The target was SecB from Myroides odoratimimus, a chaperone involved in protein export. The site lay mostly across its beta strands, where nonpolar side chains sat among charged and polar ones.

Target sequence: MEQKENKARLQFENFVVPEFYAQKIVDDSGFENIFDLEPRAVISRKEKQFHISIAIELVDLDSGIKINMLGIGVFSYDVGNEEELLSYMGLNGPAIVFPYLRSFISTYTANSGLNTVTIPTLNLSMFKQSIIENIIDLDNE

The starting design was a minibinder of 63 residues: MIEEIDGRDAAVEEFNFRSGRRIYLYYVLDDDGVWRYFVRVEDDDDDVVRYAIFFFVPTRRRR

Predicted structure:
């Protein structure tokens, strides 16, 4: 007797942008190109939910724009296996959230009278270890 | 990291940008069992504090 499986055991529930800052650069003295990305994870095991937060700093001198952005993906999960859960937070979650930030930036720049800026596709696996090492567990320290 | 806000522990994420801008994301558990988070933003030359309060909309809440 097997309970239902083969359903998605990780559900992407929502994407929110609590902070977005954009500035047009008209004088580029003192600026350099920047593309920094900082993903993090916060989990509530009691609620079976985790958040992936990704902060981006983008300075694109060719387009003349500076952006600081924080995007948060909200996930619910149904697994008890710790190794699989860590993989969700360190790999699957960031991979799902990143395209939403990319789309947000492209849409903003396309609508702002500037050349469209699309941040590059990244293999986010390079962040896995850092994400896992810095997980904040909200229910029990 | 954990800080105390209004007598409650709060989880805090800190994001530091090369431009000197910092973003702090706070997570606080309300008395009704709902996680709430808000954002504070700072720049190097100025302590510009900005709060945005977002309710973490529960997908199910029951206590």
């Amino acid at each position: 007797m097997e309970q239902k499986e083969n359903k998605a055991r990780l559900q992407f529930e929502n994407f929110v942008v609590p902070e977005f800052y954009a500035q047009k650069i008209v004088d580029d003295s003192g600026f350099e190109n920047i593309f920094d990305l900082e993903p993090r994870a916060v989990i509530s095991r009691k609620e079976k939910q985790f958040h992936i937060s990704i902060a981006i700093e983008l300075v694109d001198l060719d387009s003349g724009i500076k952006i600081n952005m924080l995007g948060i993906g909200v996930f619910s999960y149904d697994v008890g296996n710790e190794e699989e859960l860590l993989s969700y937070m360190g790999l699957n979650g960031p991979a799902i959230v990143f395209p939403y930030l990319r789309s947000f930036i492209s849409t903003y720049t396309a609508n702002s009278g500037l050349n469209t800026v699309t941040i590059p596709t990244l293999n986010l696996s390079m962040f896995k270890q850092s994400i896992i090492e810095n997980i904040i567990d909200l229910d029990n320290e | 990291m954990i800080e105390e806000i209004d007598g409650r522990d709060a989880a805090v994420e800190e994001f530091n940008f090369r431009s000197g801008r910092r973003i702090y994301l706070y997570y606080v558990l309300d008395d009704d069992g709902v996680w709430r988070y808000f954002v504070r933003v700072e720049d190097d030359d100025d302590d510009v504090v900005r709060y945005a309060i977002f309710f973490f909309v529960p997908t199910r809440r029951r206590r």

All structures and binding effects here were model predictions, so experiments might tell a different story. Each step mutated the current lead, the best design up to that point. Residues belong to the binder unless I assign them to the target.

We began with p.Phe15Gln/p.Phe17Thr, and predicted affinity was severely compromised. On the binder's second strand, Phe15 had rested against target Glu38, Arg40, Ala55 and Leu70, and Phe17 against target Ala55, Ile56, Glu57 and Asn68. The variant could not be placed reliably. Two smaller, polar side chains probably covered this surface poorly, though their effects could not be separated.

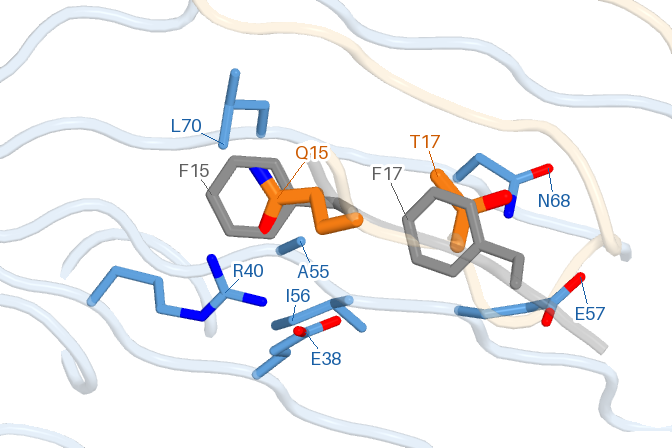
The p.Phe15Gln/p.Phe17Thr variant laid onto the earlier pose, with old side chains gray, new ones orange, and target residues including Arg40, Ala55 and Leu70 blue. These views use one predicted model apiece and draw its polar contacts as dashes; the discussion ignores those that don't recur across predictions.

With p.Phe17Asn/p.Arg61Asn applied, modelled binding was maintained. Asn17 kept only target Glu57 from the ring's former partners, and loop position 61 had no stable contact either way. The ring at 17 thus seemed dispensable here. Without a gain, the starting design remained the current lead.

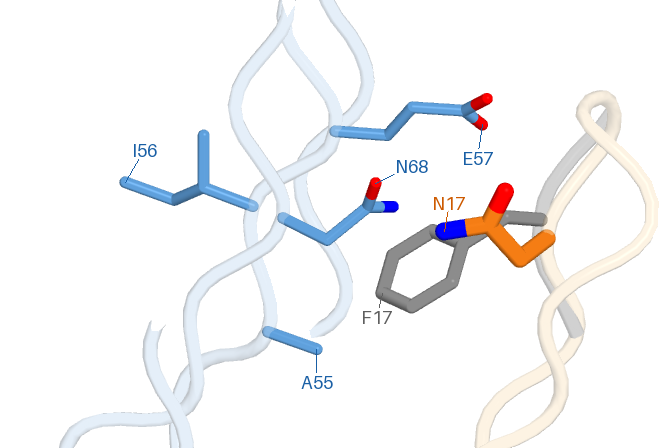
The p.Phe17Asn mutation beside target Ala55, Ile56, Glu57 and Asn68.

The p.Glu13Val/p.Tyr27Phe substitution was neutral for computed affinity. Val13 still met target Arg40 but gave up target Val42 and Ile136. On the third strand, Phe27 preserved the tyrosine's contacts with target Val42, His51 and Leu138, suggesting that the hydroxyl had contributed little.

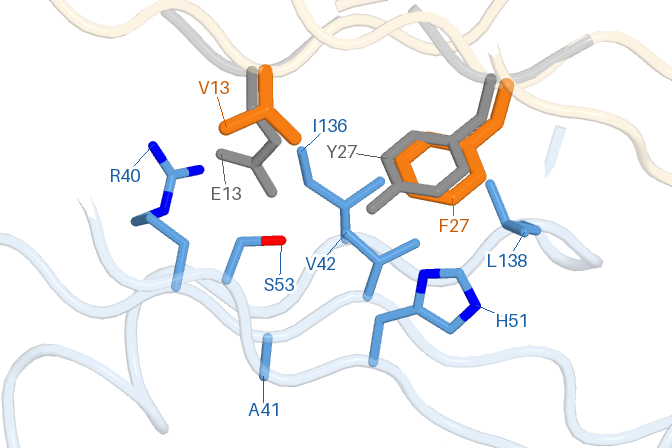
The p.Glu13Val/p.Tyr27Phe pair with target Arg40, Val42, His51 and Leu138.

Our model suggested that p.Arg21Lys/p.Arg50Lys did not affect recognition of the target. Arg21 had touched target Tyr21 and Asn68, close to the like charge of target Lys66. Lys21 formed a salt bridge with target Glu19, while position 50 lost its own bridge to that residue, so the changes may have cancelled.

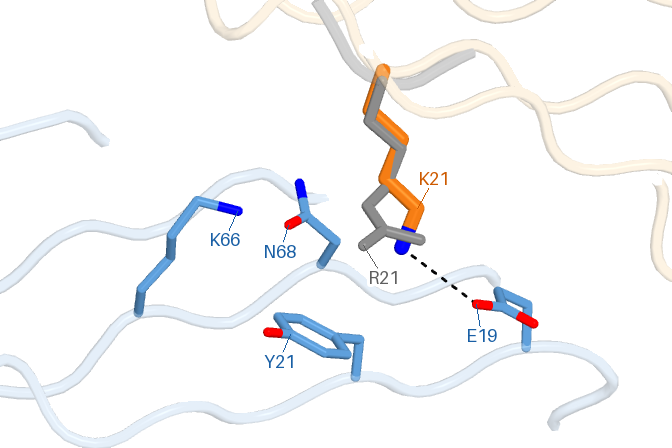
The p.Arg21Lys mutation among target Glu19, Tyr21, Lys66 and Asn68.

Next, p.Phe17Tyr/p.Trp35Leu appeared to impair predicted binding. Phe17 had lain against the target patch around Ala55, and Trp35, on the fourth strand, against target Leu138. No trustworthy pose emerged, so the contacts could not tell us whether the added hydroxyl or the lost indole was responsible.

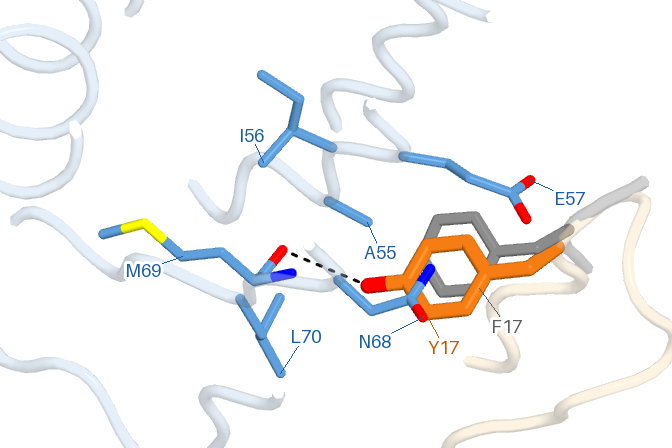
The p.Phe17Tyr mutation near target Ala55, Glu57, Asn68 and Leu70.

For p.Trp35His/p.Arg61His, predicted affinity was essentially unaltered. His35 reached target Leu138 as tryptophan had, and position 61 again found no steady partner. A smaller aromatic ring seemed adequate at 35, even though Phe54 and Phe56 shed some contacts elsewhere.

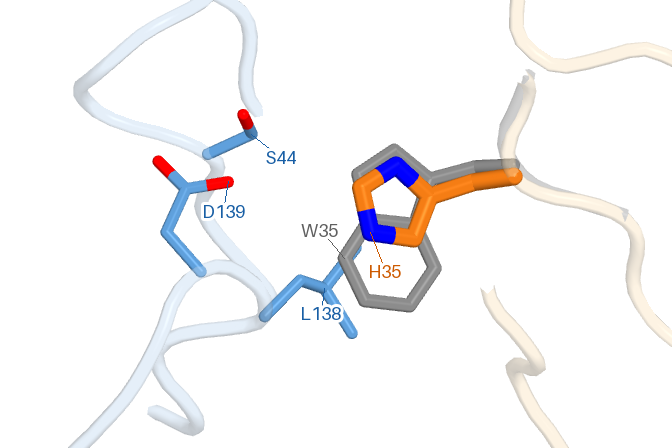
The p.Trp35His mutation with target Ser44, Leu138 and Asp139.

With p.Ile2Val/p.Ser19Pro, binding was expected to be reduced, and the pose was uncertain. Ile2 had touched target Glu141, while Ser19, in a loop, had made hydrogen bonds to target Glu57, including through the backbone. Proline has neither a hydroxyl nor an amide hydrogen, a plausible explanation, although it was not tested alone.

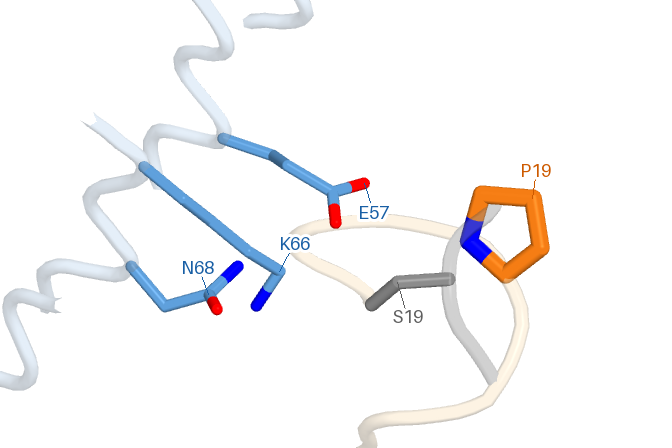
The p.Ser19Pro mutation, with the variant laid onto the earlier pose, near target Glu57, Lys66 and Asn68.

The p.Phe15Trp/p.Trp35Phe substitution was neutral with respect to modelled affinity. Trp15 retained the phenylalanine's partners, reached target Ser53 and hydrogen-bonded to the backbone of target Glu38. Phe35 kept target Leu138 and added target Gln49 and His51. Both aromatic swaps were accommodated, but the extra contacts did not displace the starting design.

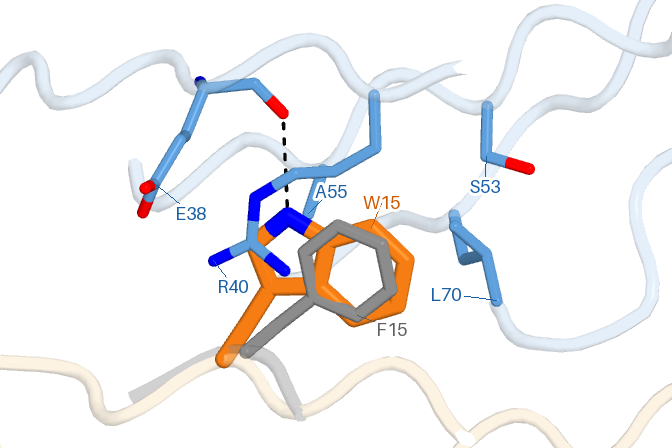
The p.Phe15Trp mutation against target Glu38, Arg40, Ser53, Ala55 and Leu70.

The model indicated that p.Phe54Arg/p.Thr59Ser left recognition much as it was. Phe54, on the fifth strand, had touched target Pro18, and loop residue Thr59 had touched target Glu13. Neither replacement held a stable contact, which suggested that these interactions carried little weight in the starting design.

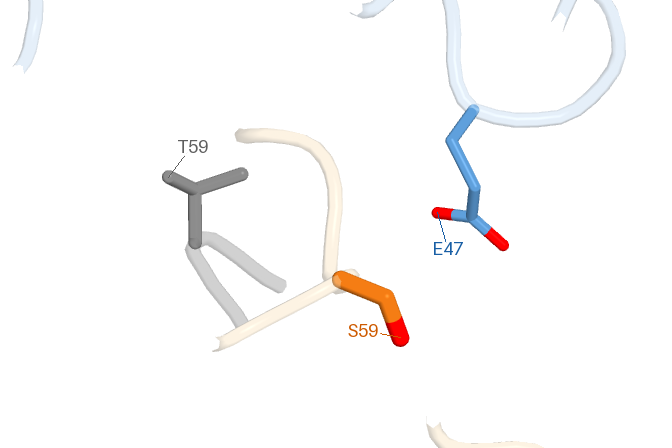
The p.Thr59Ser mutation near target Glu47, with the old binder laid onto the new pose.

Then p.Arg18Pro/p.Asp44Glu appeared to improve computed binding. Loop residue Arg18 had formed salt bridges with target Glu32 and Asp36 and a backbone hydrogen bond to target Glu57. Pro18 gave those up and nestled against target Ile34 and Asp36, while position 44 stayed out of steady contact. Elsewhere, Tyr37 gained a hydrogen bond to target His51. Proline may have stiffened the loop in a useful shape, but neither mutation was isolated. Both were carried forward in the current lead.

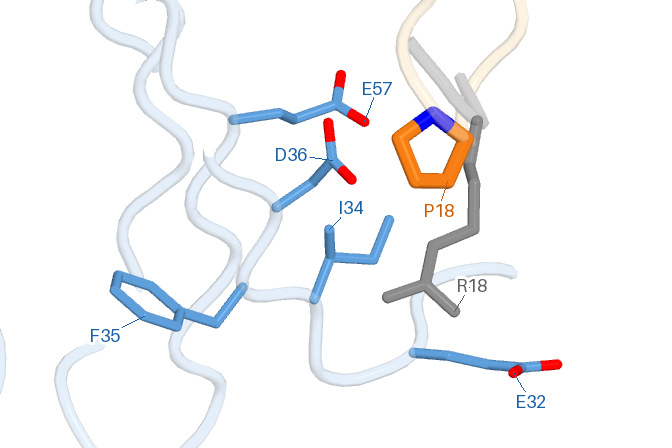
The p.Arg18Pro mutation beside target Glu32, Ile34, Asp36 and Glu57.

For p.Tyr27Val/p.Leu29Ile, predicted affinity was greatly improved. In the current lead, Tyr27 had contacted target Val42 and His51 and hydrogen-bonded to target Ser53; the smaller valine touched only target His51. Along the same strand, Ile29 kept target Glu47 and added target Leu138. Meanwhile, binder Glu13 lost a salt bridge with target Arg40 and gained hydrogen bonds to target His51 and Ser53. Removing the bulky ring may have opened that polar patch to the glutamate, and both new residues were beta-branched, which generally suits strands. This variant became the current lead.

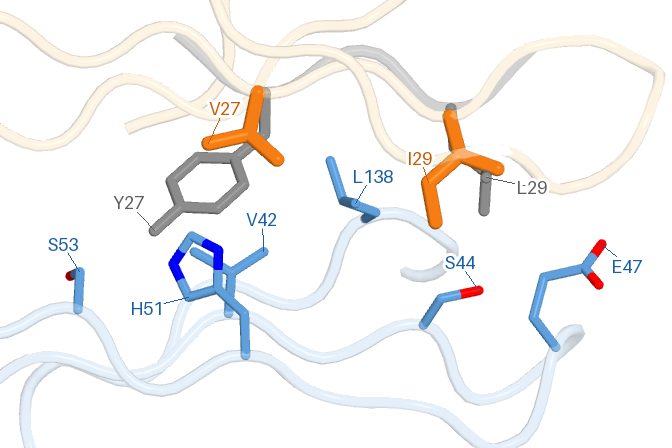
The p.Tyr27Val/p.Leu29Ile pair with target Val42, Glu47, His51, Ser53 and Leu138.

With p.Ala11Lys/p.Trp35Leu applied, modelled binding was reduced. By now Trp35 spread across target Val42, Gln49, Phe50, His51, Val74 and Leu138, with a hydrogen bond to that glutamine. Leucine merely grazed part of this patch. Lys11 kept target Ile136 and Leu138 but lost target Val42. Losing the broad ring seemed the likelier cause, consistent with the earlier variant containing Leu35.

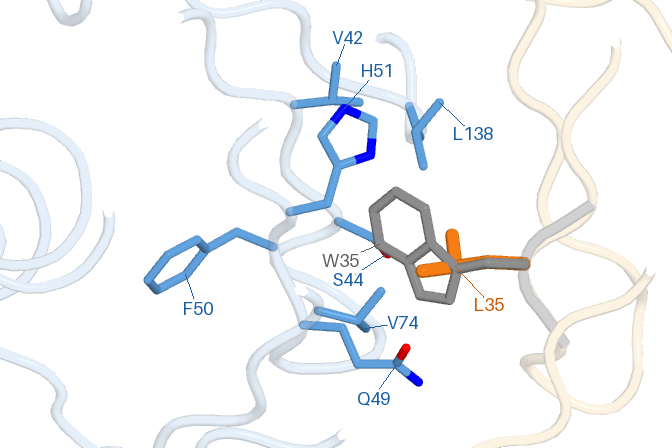
The p.Trp35Leu mutation among target Val42, Gln49, His51, Val74 and Leu138.

The p.Val28Trp/p.Phe56Leu substitution made little difference to predicted affinity. Position 28 had no lasting contact before or after, and Leu56 lost the ring's contact with target Val74. A salt bridge appeared between binder Glu44 and target Lys66, but the current lead stayed as it was.

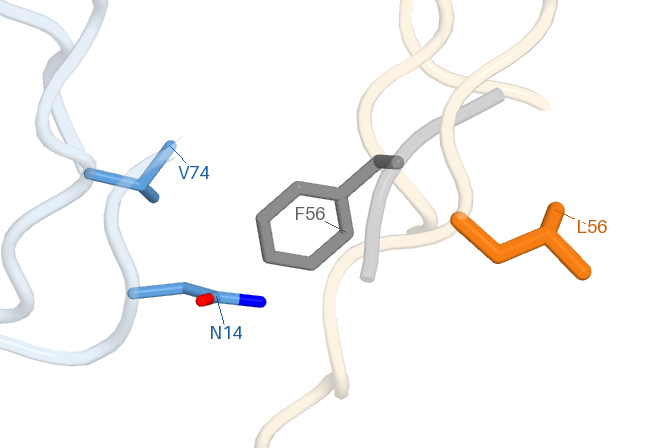
The p.Phe56Leu mutation near target Asn14 and Val74.

Our model suggested that p.Val39Leu/p.Tyr51Arg enhanced recognition of the target. On the fourth strand, Val39 had only brushed target Pro18 and Glu19, whereas the longer leucine settled against that proline. Position 51 had no steady partner in either form. Elsewhere, Phe54 reached target Ile72, Pro58 met target Gln49, and Thr59 hydrogen-bonded to target Glu13. Better nonpolar packing was a plausible cause, though an indirect effect of Arg51 remained possible. Both mutations entered the current lead.

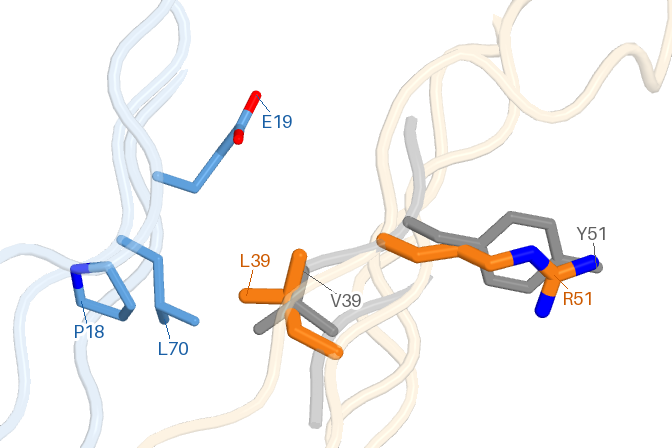
The p.Val39Leu/p.Tyr51Arg pair with target Pro18, Glu19 and Leu70.

In the next step, p.Ala11Lys/p.Phe15Trp appeared to have no appreciable effect on computed binding. Lys11 gave up target Val42 for a salt bridge with target Glu141 and a hydrogen bond to the backbone of target Asn140. Trp15 again bonded to the backbone of target Glu38. The cost of stripping water from these polar groups may have offset the new bonds.

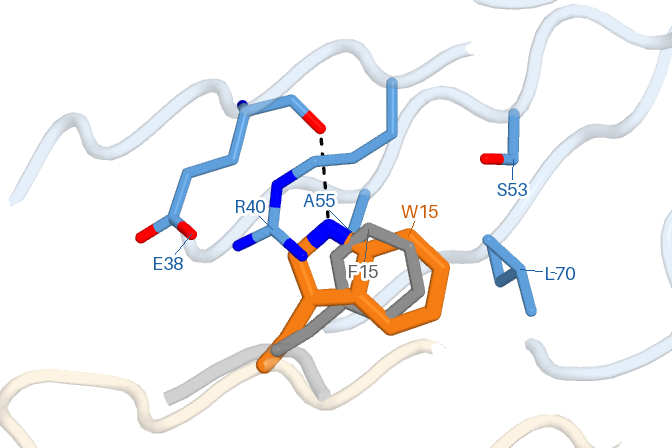
The p.Phe15Trp mutation beside target Glu38, Arg40 and Ser53.

For p.Phe15Trp/p.Val28Trp, expected affinity was about the same. Trp15 covered the phenylalanine's patch plus target Ser53 and repeated its hydrogen bond, while Trp28 found no stable partner. Across different pairings, then, the larger ring at 15 looked acceptable without offering an advantage, and it was not kept.

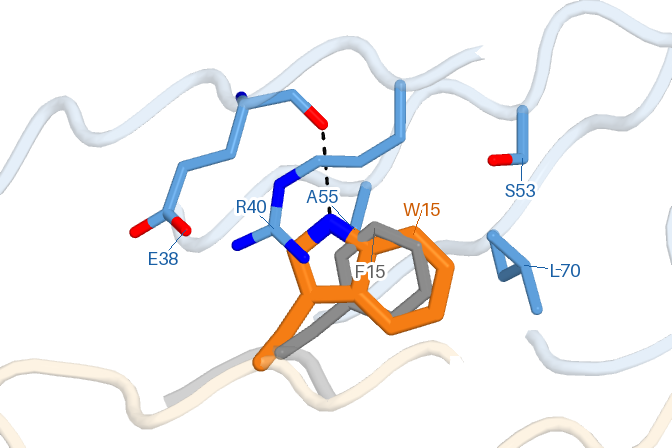
The p.Phe15Trp mutation with target Glu38, Ala55 and Leu70.

With p.Glu13Asn/p.Phe15Leu applied, predicted binding was sharply reduced. The shorter Asn13 still touched target Arg40, but lost target Val42 and the hydrogen bonds to target His51 and Ser53. Leu15 kept target Glu38 and Arg40 but no longer reached the nonpolar target residues Ala55 and Leu70. Either loss could have mattered. Valine had been tolerated at 13 earlier, but that was before the glutamate made those hydrogen bonds.

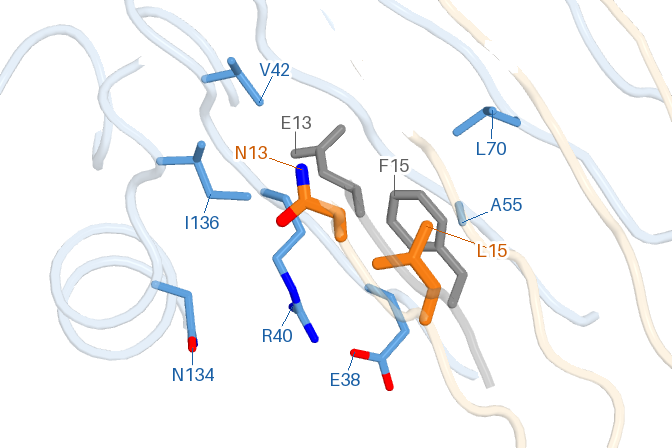
The p.Glu13Asn/p.Phe15Leu pair near target Glu38, Arg40, Val42, Ala55 and Leu70.

The p.Met1Phe/p.Phe56Asp substitution lowered modelled affinity. Position 1 only skimmed target Ile136 with either side chain. Phe56 had lain against target Glu13, Asn14 and Val74, and aspartate held none of them. Since leucine had been tolerated there in an earlier lead, the trouble may have been a negative charge near the target's glutamate and nonpolar valine, more than the missing ring.

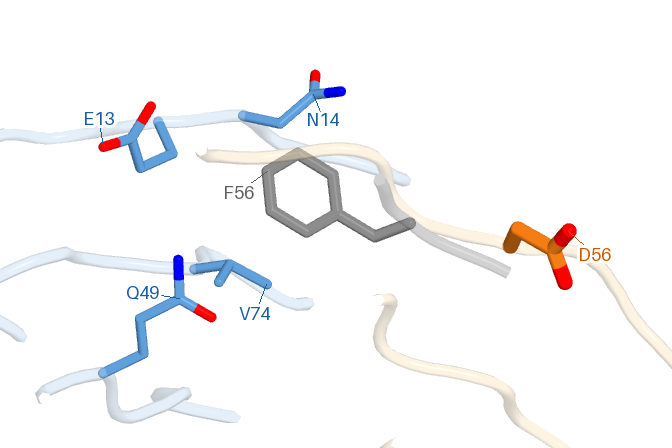
The p.Phe56Asp mutation among target Glu13, Asn14, Gln49 and Val74.

The best design overall carried p.Arg18Pro/p.Tyr27Val/p.Leu29Ile/p.Val39Leu/p.Asp44Glu/p.Tyr51Arg. It was predicted to bind far better than the starting design, with a confidently modelled interface.

Its sequence was: MIEEIDGRDAAVEEFNFPSGRRIYLYVVIDDDGVWRYFLRVEDEDDDVVRRAIFFFVPTRRRR

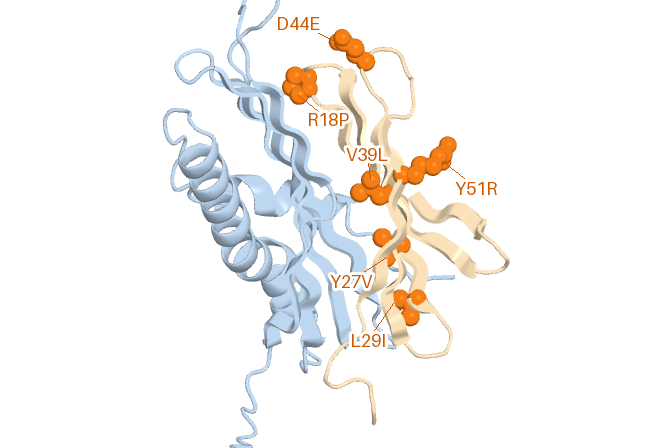
The whole final complex, with the target pale blue, the binder pale orange, and side chains that differ from the start as orange spheres.

So what did this target want from a binder? The predictions favored aromatic rings at 15, over target Ala55 and Leu70, and at 35, beside target His51 and Leu138. They favored valine at 27 together with isoleucine at 29, a setting in which binder Glu13 hydrogen-bonded to target His51 and Ser53. Proline at 18, against target Ile34, and leucine at 39, against target Pro18, also belonged to the preferred design, though each arrived with a companion mutation. Ser19 and Tyr37 supplied further hydrogen bonds, to target Glu57 and His51 respectively.

With the same caution about paired mutations, the predictions argued against giving up the ring at 15 or 35, shortening Glu13 once its hydrogen bonds had formed, or placing proline at 19 or aspartate at 56. Simply adding hydrogen bonds or salt bridges was not enough to raise predicted affinity.